Biochemist: A loop leucine sits among the charged helices of this site on adenylate kinase from Thermoproteota.

The target is: MRHPFKVVVVTGVPGVGKTTVIKELQGLAEKEGVKLHIVNFGSFMLDTAVKLGLVEDRDKIRTLPLRRQLELQREAAKRIVAEASKALGGDGVLIIDTHALVKTVAGYWPGLPKHVLDELKPDMIAVVEASPEEVAARQARDTTRYRVDIGGVEGVKRLMENARAASIASAIQYASTVAIVENREGEAAKAAEELLRLIKNL

The starting minibinder, of 86 residues, is: SKSLEENVKAMDEIIKNDPSMNDEEKERGNDSIRFLAKSEDGLLEKLIREAKSEESIKKMFKDYFGVDPSKALLSLLVLVISELNQ

Modelled complex:
């Protein structure tokens, strides 16, 4: 059974401008009287681990065994839903900002594993995309995170294809809609308008 | 002999009655115990049955999670396990 409020996961490859689109969405929803509760999943998970005393320092969470990270991910998902229920009541929209793919020591995992989806029960998975050329250029400018060869535009295209495929596979599990939201350079507000239009049809 | 749920309820009472913790610390402590009670491989049950000292609690936690617990959580675990086993 789905939650009384709508649940929308927003994902995208690093460099697509997802954060800007979400910020524009928040402004539009406010103007149109749509209640949003916005959560970054990774940040919430790290804060939860510190609160629970599992680590003193957020930096040590990445050293947890992968199965322990899954337990924490499930717990974070439960707490996100509980906070959204309190904030939204019986209507409104929970927006979850998360990763399409999660880099791990054992390879890439979907950002929405079964135990997380079981808690979130998403109505929509929105994939924010931009041109591979724009994404590659933005990643190249971020010298602090992208020292490893990403493979340029072709590498970005493959990552975007894999992220879309992972998002569709996750959507199938809960019969979520999949929204592909194009964020063209300088047009984040248009992307947010399209996303809000789609959300209103849930 | 006691179920995990009975032991967790007893730990709730130990935390509730501890005069050294404020309300926020008690809420965090209860929260942490509830989380550990859900561990897939029964960490809290093993701690209750087998832990004999602060060092054994720390070692068993590290074996499970791969890292040391916070000082606050370690102190809490020492308290509730020692009181439960008295």
């Amino acid at each position: 059974m789905r939650h009384p409020f709508k649940v929308v996961v927003v994902t995208g490859v690093p460099g697509v401008g997802k954060t800007t689109v979400i910020k524009e969405l928040q402004g539009l929803a406010e103007k149109e009287g749509v209640k949003l509760h916005i959560v970054n999943f990774g940040s919430f998970m790290l804060d939860t681990a510190v609160k629970l005393g599992l680590v003193e320092d957020r930096d040590k969470i990445r050293t947890l065994p992968l199965r322990r990270q899954l337990e924490l991910q499930r717990e974070a998902a439960k707490r996100i839903v509980a906070e959204a229920s309190k904030a939204l009541g019986g209507d409104g929209v929970l927006i979850i900002d998360t990763h399409a793919l999660v880099k791990t020591v054992a390879g890439y995992w979907p950002g929405l594993p079964k135990h997380v989806l079981d808690e979130l029960k998403p109505d929509m998975i929105a994939v924010v995309e931009a041109s591979p050329e724009e994404v590659a250029a933005r990643q190249a400018r971020d010298t602090t995170r992208y020292r490893v060869d990403i493979g340029g535009v072709e590498g970005v295209k493959r990552l975007m294809e894999n992220a879309r495929a992972a998002s569709i596979a996750s959507a199938i599990q809960y019969a979520s809609t999949v929204a592909i939201v194009e964020n063209r350079e300088g047009e984040a507000a248009k992307a947010a308008e399209e996303l809000l239009r789609l959300i209103k049809n849930l | 002999s006691k179920s995990l749920e009975e032991n967790v309820k007893a730990m709730d009472e130990i935390i509730k009655n501890d005069p050294s913790m404020n309300d926020e610390e008690k809420e965090r402590g209860n929260d942490s115990i509830r989380f550990l009670a859900k561990s897939e491989d029964g960490l809290l049950e093993k701690l209750i049955r087998e832990a004999k000292s602060e060092e054994s609690i720390k070692k068993m936690f590290k074996d499970y999670f791969g890292v040391d617990p916070s000082k606050a959580l370690l102190s809490l675990l020492v308290l509730v396990i020692s009181e439960l086993n008295q």

How are substitutions judged?

Structural biologist: Every outcome comes from scoring the interface of a predicted structure, so neither is measured. Each round is compared with the best design so far, the reference.

Biochemist: What does F65Y do?

Structural biologist: Binder Phe65, in helix 4, rests against target Leu54, Leu64 and Arg68. Tyrosine ranks higher and enters the reference. It touches the same residues, so the contacts don't explain the gain.

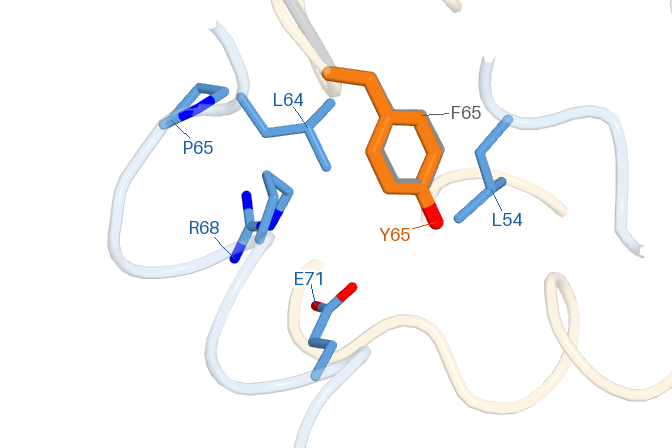
F65Y, with the old side chain gray, the new one orange, and target residues including Leu54, Leu64 and Arg68 blue. Throughout, dashed lines are the polar contacts of just the one model drawn; only those that persist from model to model count as bonds in the text.

Biochemist: And D31H, in helix 2?

Structural biologist: Binder Asp31 forms a salt bridge with target Arg79. Predicted affinity decreases sharply. Histidine meets target Leu52 and Arg79 and hydrogen-bonds to Glu75, but binder Lys38 loses its bridge to that glutamate. The lost charge pairing probably outweighs the added contacts.

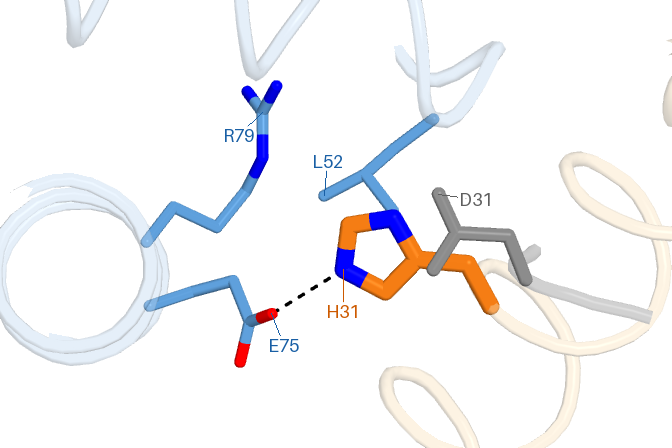
D31H beside target Leu52, Glu75 and Arg79.

Biochemist: What about L43I?

Structural biologist: Binder Leu43, in helix 3, makes no consistent target contact. The ranking is essentially unchanged, and isoleucine makes none either, so leucine stays.

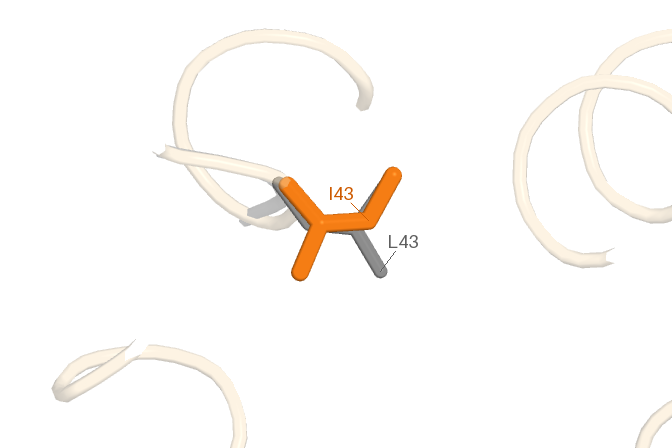
L43I, with no target residue nearby.

Biochemist: And E25Q?

Structural biologist: Binder Glu25, in helix 2, lies off the interface. The substitution is computed to be neutral and isn't kept. Glutamine also finds no partner on the target.

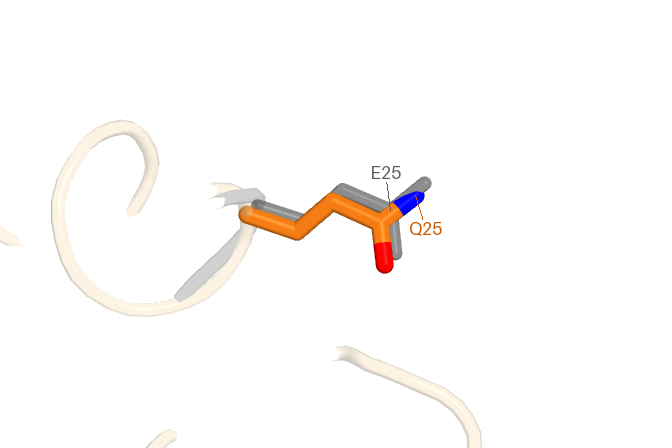
E25Q, with no target residue in range.

Biochemist: How does Y65M fare?

Structural biologist: Binder Tyr65 lies against target Leu54, Leu64 and Arg68. Methionine is strongly disfavored by the calculation. It retains only the arginine, suggesting that a flexible chain cannot cover the leucines as a broad ring does.

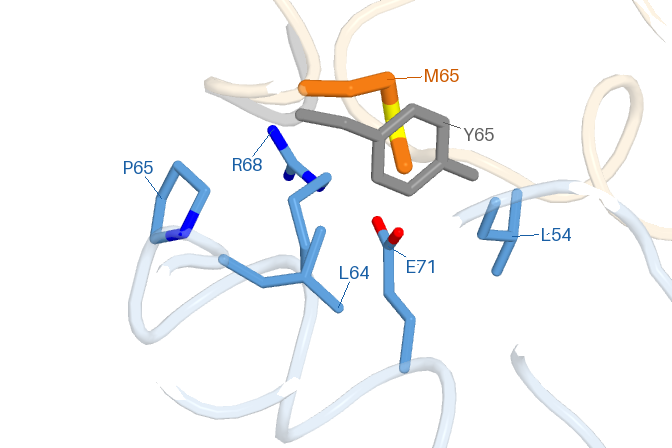
Y65M among target Leu54, Leu64 and Arg68.

Biochemist: What happens with F35V?

Structural biologist: Binder Phe35, in helix 2, nestles against target Leu52, Leu54 and Glu75. Valine ranks far lower. It keeps Leu52 and Glu75 but seems too short to reach Leu54, and binder Asp41 loses its salt bridge with target Arg68.

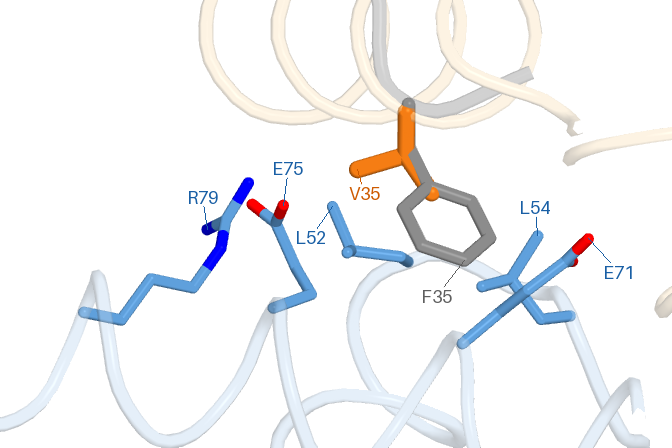
F35V facing target Leu52, Leu54 and Glu75.

Biochemist: And S32V, on the same helix?

Structural biologist: Binder Ser32 hydrogen-bonds to the backbone of target Leu52. Valine is predicted to diminish binding. It touches that leucine but has no hydroxyl, and nonpolar contact apparently cannot replace the bond.

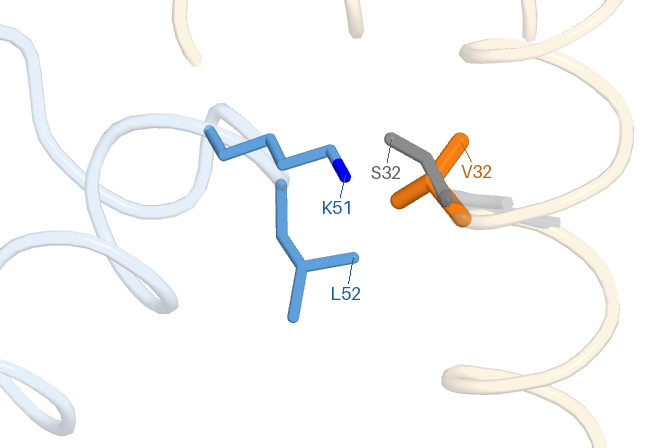
S32V beside target Lys51 and Leu52.

Biochemist: What does G66D do?

Structural biologist: Binder Gly66, in a loop, only grazes target Pro65. Predicted affinity holds about level, so glycine stays. Aspartate leans on the proline, which offers its charge no partner.

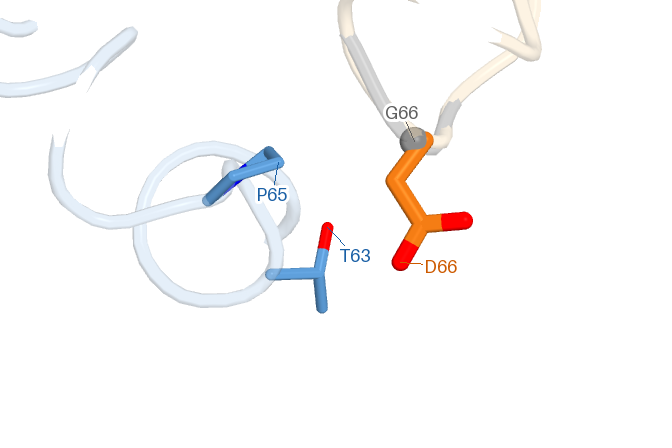
G66D near target Thr63 and Pro65.

Biochemist: How about F35W?

Structural biologist: Binder Phe35 contacts target Leu52, Leu54 and Glu75. Tryptophan is computed to be unfavorable. It keeps those partners and adds target Glu71, but the neighboring binder loop changes its contacts. Binder Glu40 trades its backbone hydrogen bond to Glu71 for a salt bridge with target Arg67, and binder Asp41 loses its bridge to target Arg68. The larger ring may crowd that loop.

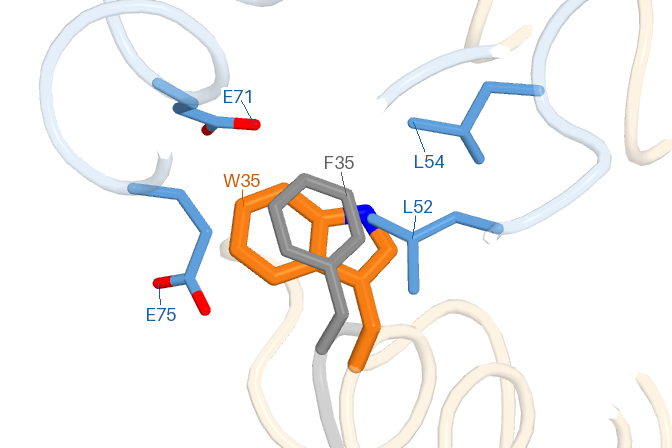
F35W against target Leu52, Leu54, Glu71 and Glu75.

Biochemist: And Y64V?

Structural biologist: Binder Tyr64, in helix 4, lies along target Arg68 and Glu71, hydrogen-bonding to the latter. Valine is favored by the calculation and joins Tyr65 in the reference. It only brushes target Pro65 and Arg68, but binder Ser39 now hydrogen-bonds to Glu71, and binder Asp41 settles against Arg68. Removing the ring may give their loop room to approach.

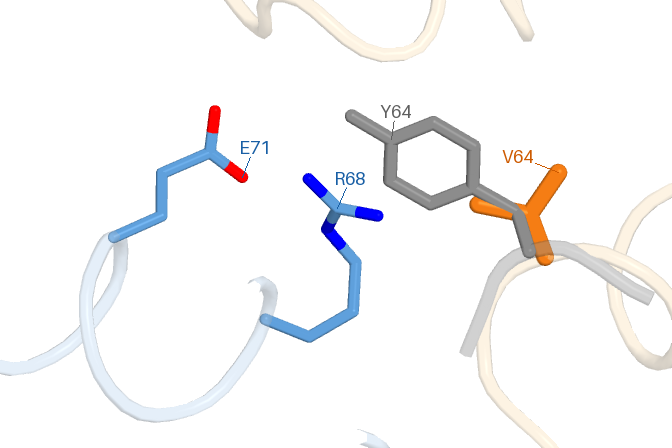
Y64V near target Arg68 and Glu71.

Biochemist: What comes of M21L/E40F/V64Y?

Structural biologist: Binder Met21 has no lasting target contact, Glu40 bonds through its backbone to target Glu71, and binder Val64 skims target Pro65 and Arg68. The combination ranks lower. Binder Leu21 stays clear, while Phe40 keeps the backbone bond and meets target Leu70, Glu71 and Arg74. Binder Tyr64 hydrogen-bonds to target Arg68 and Glu71, and binder Ser39 loses its bond. The returning tyrosine could be responsible, but this round doesn't isolate it.

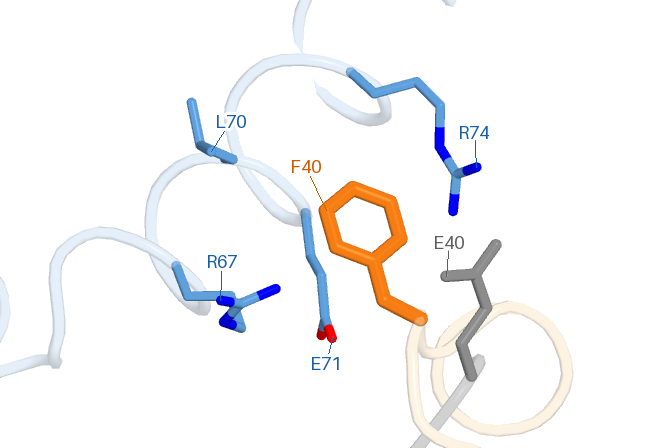
E40F with target Arg67, Leu70, Glu71 and Arg74.

Biochemist: What about L84I?

Structural biologist: Binder Leu84, in helix 5, sits away from the interface. Isoleucine ranks about the same, gains no contact and isn't adopted.

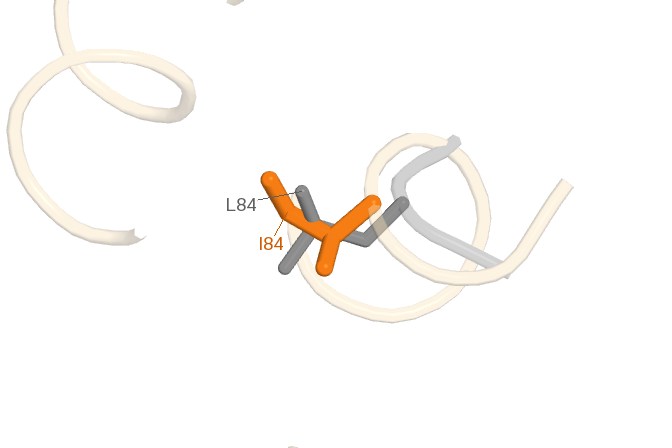
L84I, with no target residue close by.

Biochemist: And Q86A?

Structural biologist: Gln86 ends the binder chain without engaging the target. The calculation is indifferent to alanine, which doesn't engage it either, so glutamine remains.

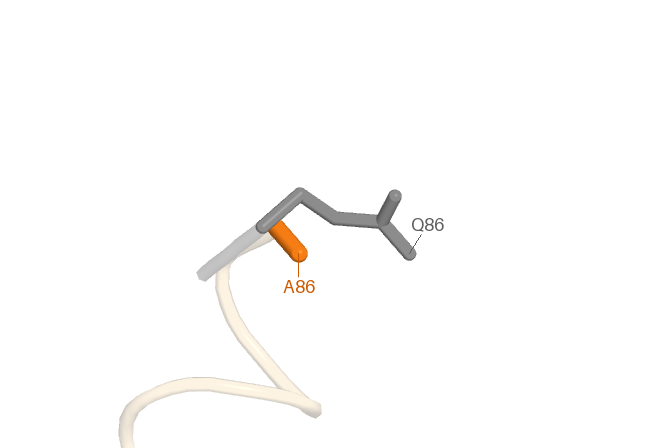
Q86A, with no target residue near enough to draw.

Biochemist: How does E24I/D41S/F61H fare?

Structural biologist: Binder Glu24 is off the interface. Binder Asp41 forms a salt bridge with target Arg68 but lies near the like-charged Glu71, and binder Phe61, in helix 4, touches target Leu54. Predicted affinity increases, and all three substitutions enter the reference.

Binder Ile24 makes no regular contact, and Ser41 rests on Arg68 with no charge to repel Glu71. Binder His61 still touches Leu54 and also hydrogen-bonds to its backbone, which phenylalanine's ring cannot do. Binder Val67 gains contact with target Val55 and Lys60. Less repulsion and the new bond may both help, but this round cannot apportion credit.

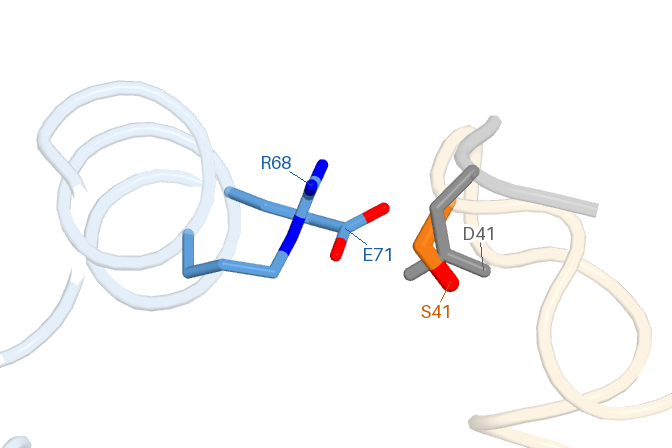
D41S beside target Arg68 and Glu71.

Biochemist: What does F35D do?

Structural biologist: Binder Phe35 now spans target Leu52, Leu54, Glu71 and Glu75. Aspartate is predicted to diminish binding greatly. The binder cannot be placed reliably, so its contacts are unknown. A carboxylate would plausibly cover the leucines poorly and repel the glutamates.

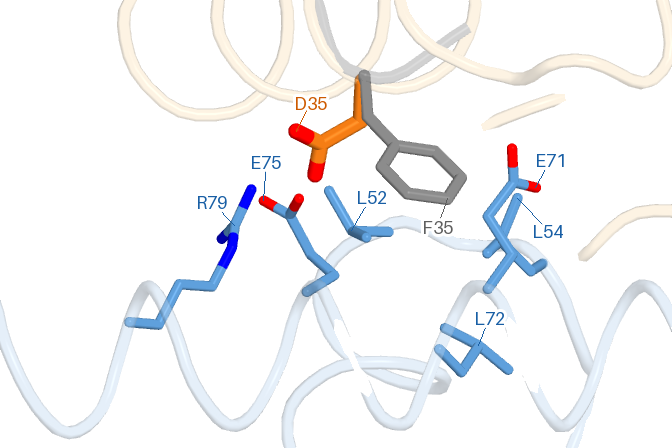
F35D laid onto the earlier design's pose, near target Leu52, Leu54, Glu71 and Glu75.

Biochemist: And S41D?

Structural biologist: Binder Ser41 rests against target Arg68. Restoring aspartate is disfavored by the calculation. The salt bridge returns, but so does the like charge near target Glu71, and binder Val67 loses target Lys60. This isolates a benefit from serine and suggests that the repulsion costs more than the bridge provides.

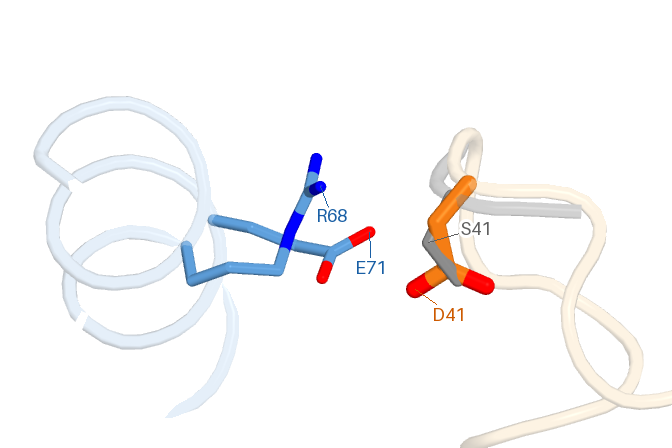
S41D near target Arg68 and Glu71.

Biochemist: What about K2L/S41D/L84I?

Structural biologist: Of binder Lys2, Ser41 and Leu84, only the serine consistently touches the target, at Arg68. Predicted affinity decreases. Binder Leu2 and Ile84 stay off the interface, while Asp41 sits near target Glu71, this time without a salt bridge. Aspartate is the likely cause, given its effect alone.

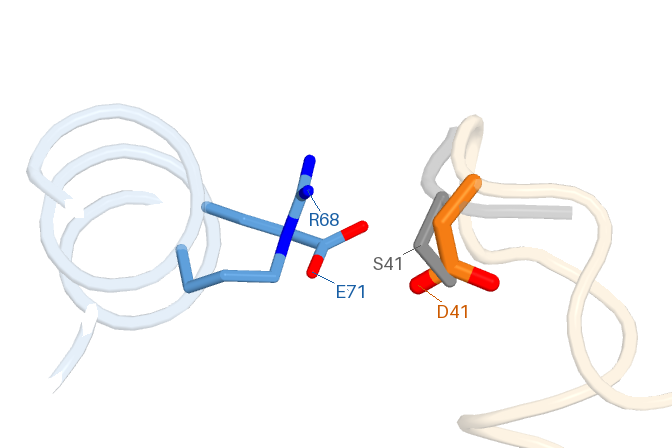
S41D with target Arg68 and Glu71.

Biochemist: How does S32F fare?

Structural biologist: Binder Ser32 hydrogen-bonds to the main chain of target Leu52. Phenylalanine ranks lower. It covers target Leu52 and Gly53 but gives up that bond, as valine does, so the hydroxyl probably matters more than added surface.

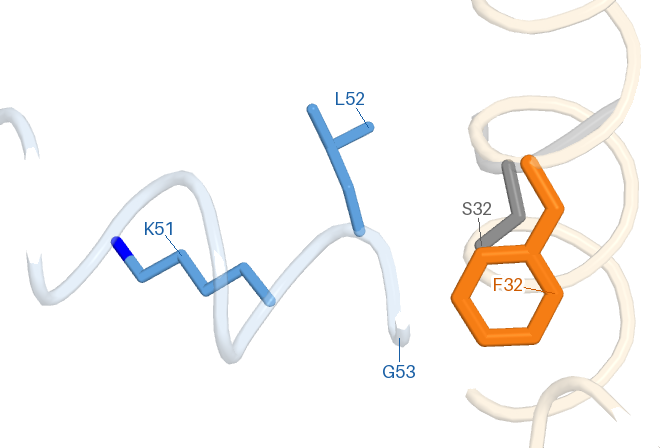
S32F beside target Lys51, Leu52 and Gly53.

Biochemist: Which design is best overall?

Structural biologist: The one carrying E24I/D41S/F61H/Y64V/F65Y ranks far higher than the start, and its interface is predicted with confidence.

Its sequence is: SKSLEENVKAMDEIIKNDPSMNDIEKERGNDSIRFLAKSESGLLEKLIREAKSEESIKKMHKDVYGVDPSKALLSLLVLVISELNQ

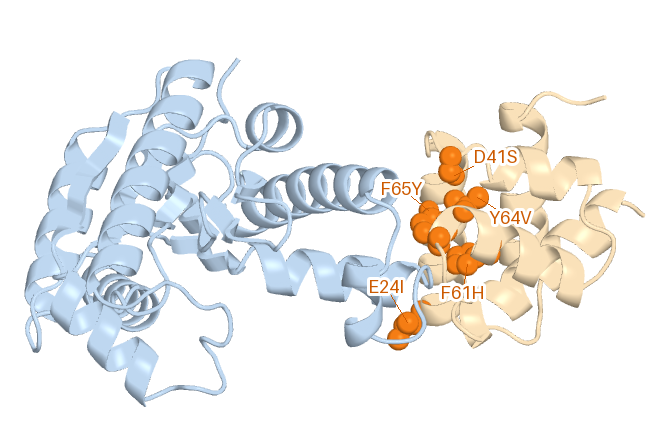
The whole final complex, with the target pale blue, the binder pale orange and side chains that differ from the start as orange spheres.

Biochemist: So what does this target want from a binder?

Structural biologist: The predictions favor aromatic rings around its loop leucine, Leu54. On the binder, that means phenylalanine at 35 and tyrosine at 65. His61 adds a hydrogen bond there, though it is never tested alone. Binder Ser32 supplies a small hydroxyl side chain for the backbone of target Leu52, while binder Ser70 and Leu73, both untested, sit against target Gly53.

Around that core, the favored design pairs binder Asp31 with target Arg79 and binder Lys38 with target Glu75. Near target Arg68 and Glu71, the calculation prefers small, uncharged side chains: serine at binder position 41 and valine at 64.

The predictions argue against shrinking, enlarging or charging binder Phe35, and against methionine at 65, histidine at 31, nonpolar residues at 32 and aspartate at 41. Single substitutions away from the interface make little computed difference, and extra contacts alone don't ensure a higher rank.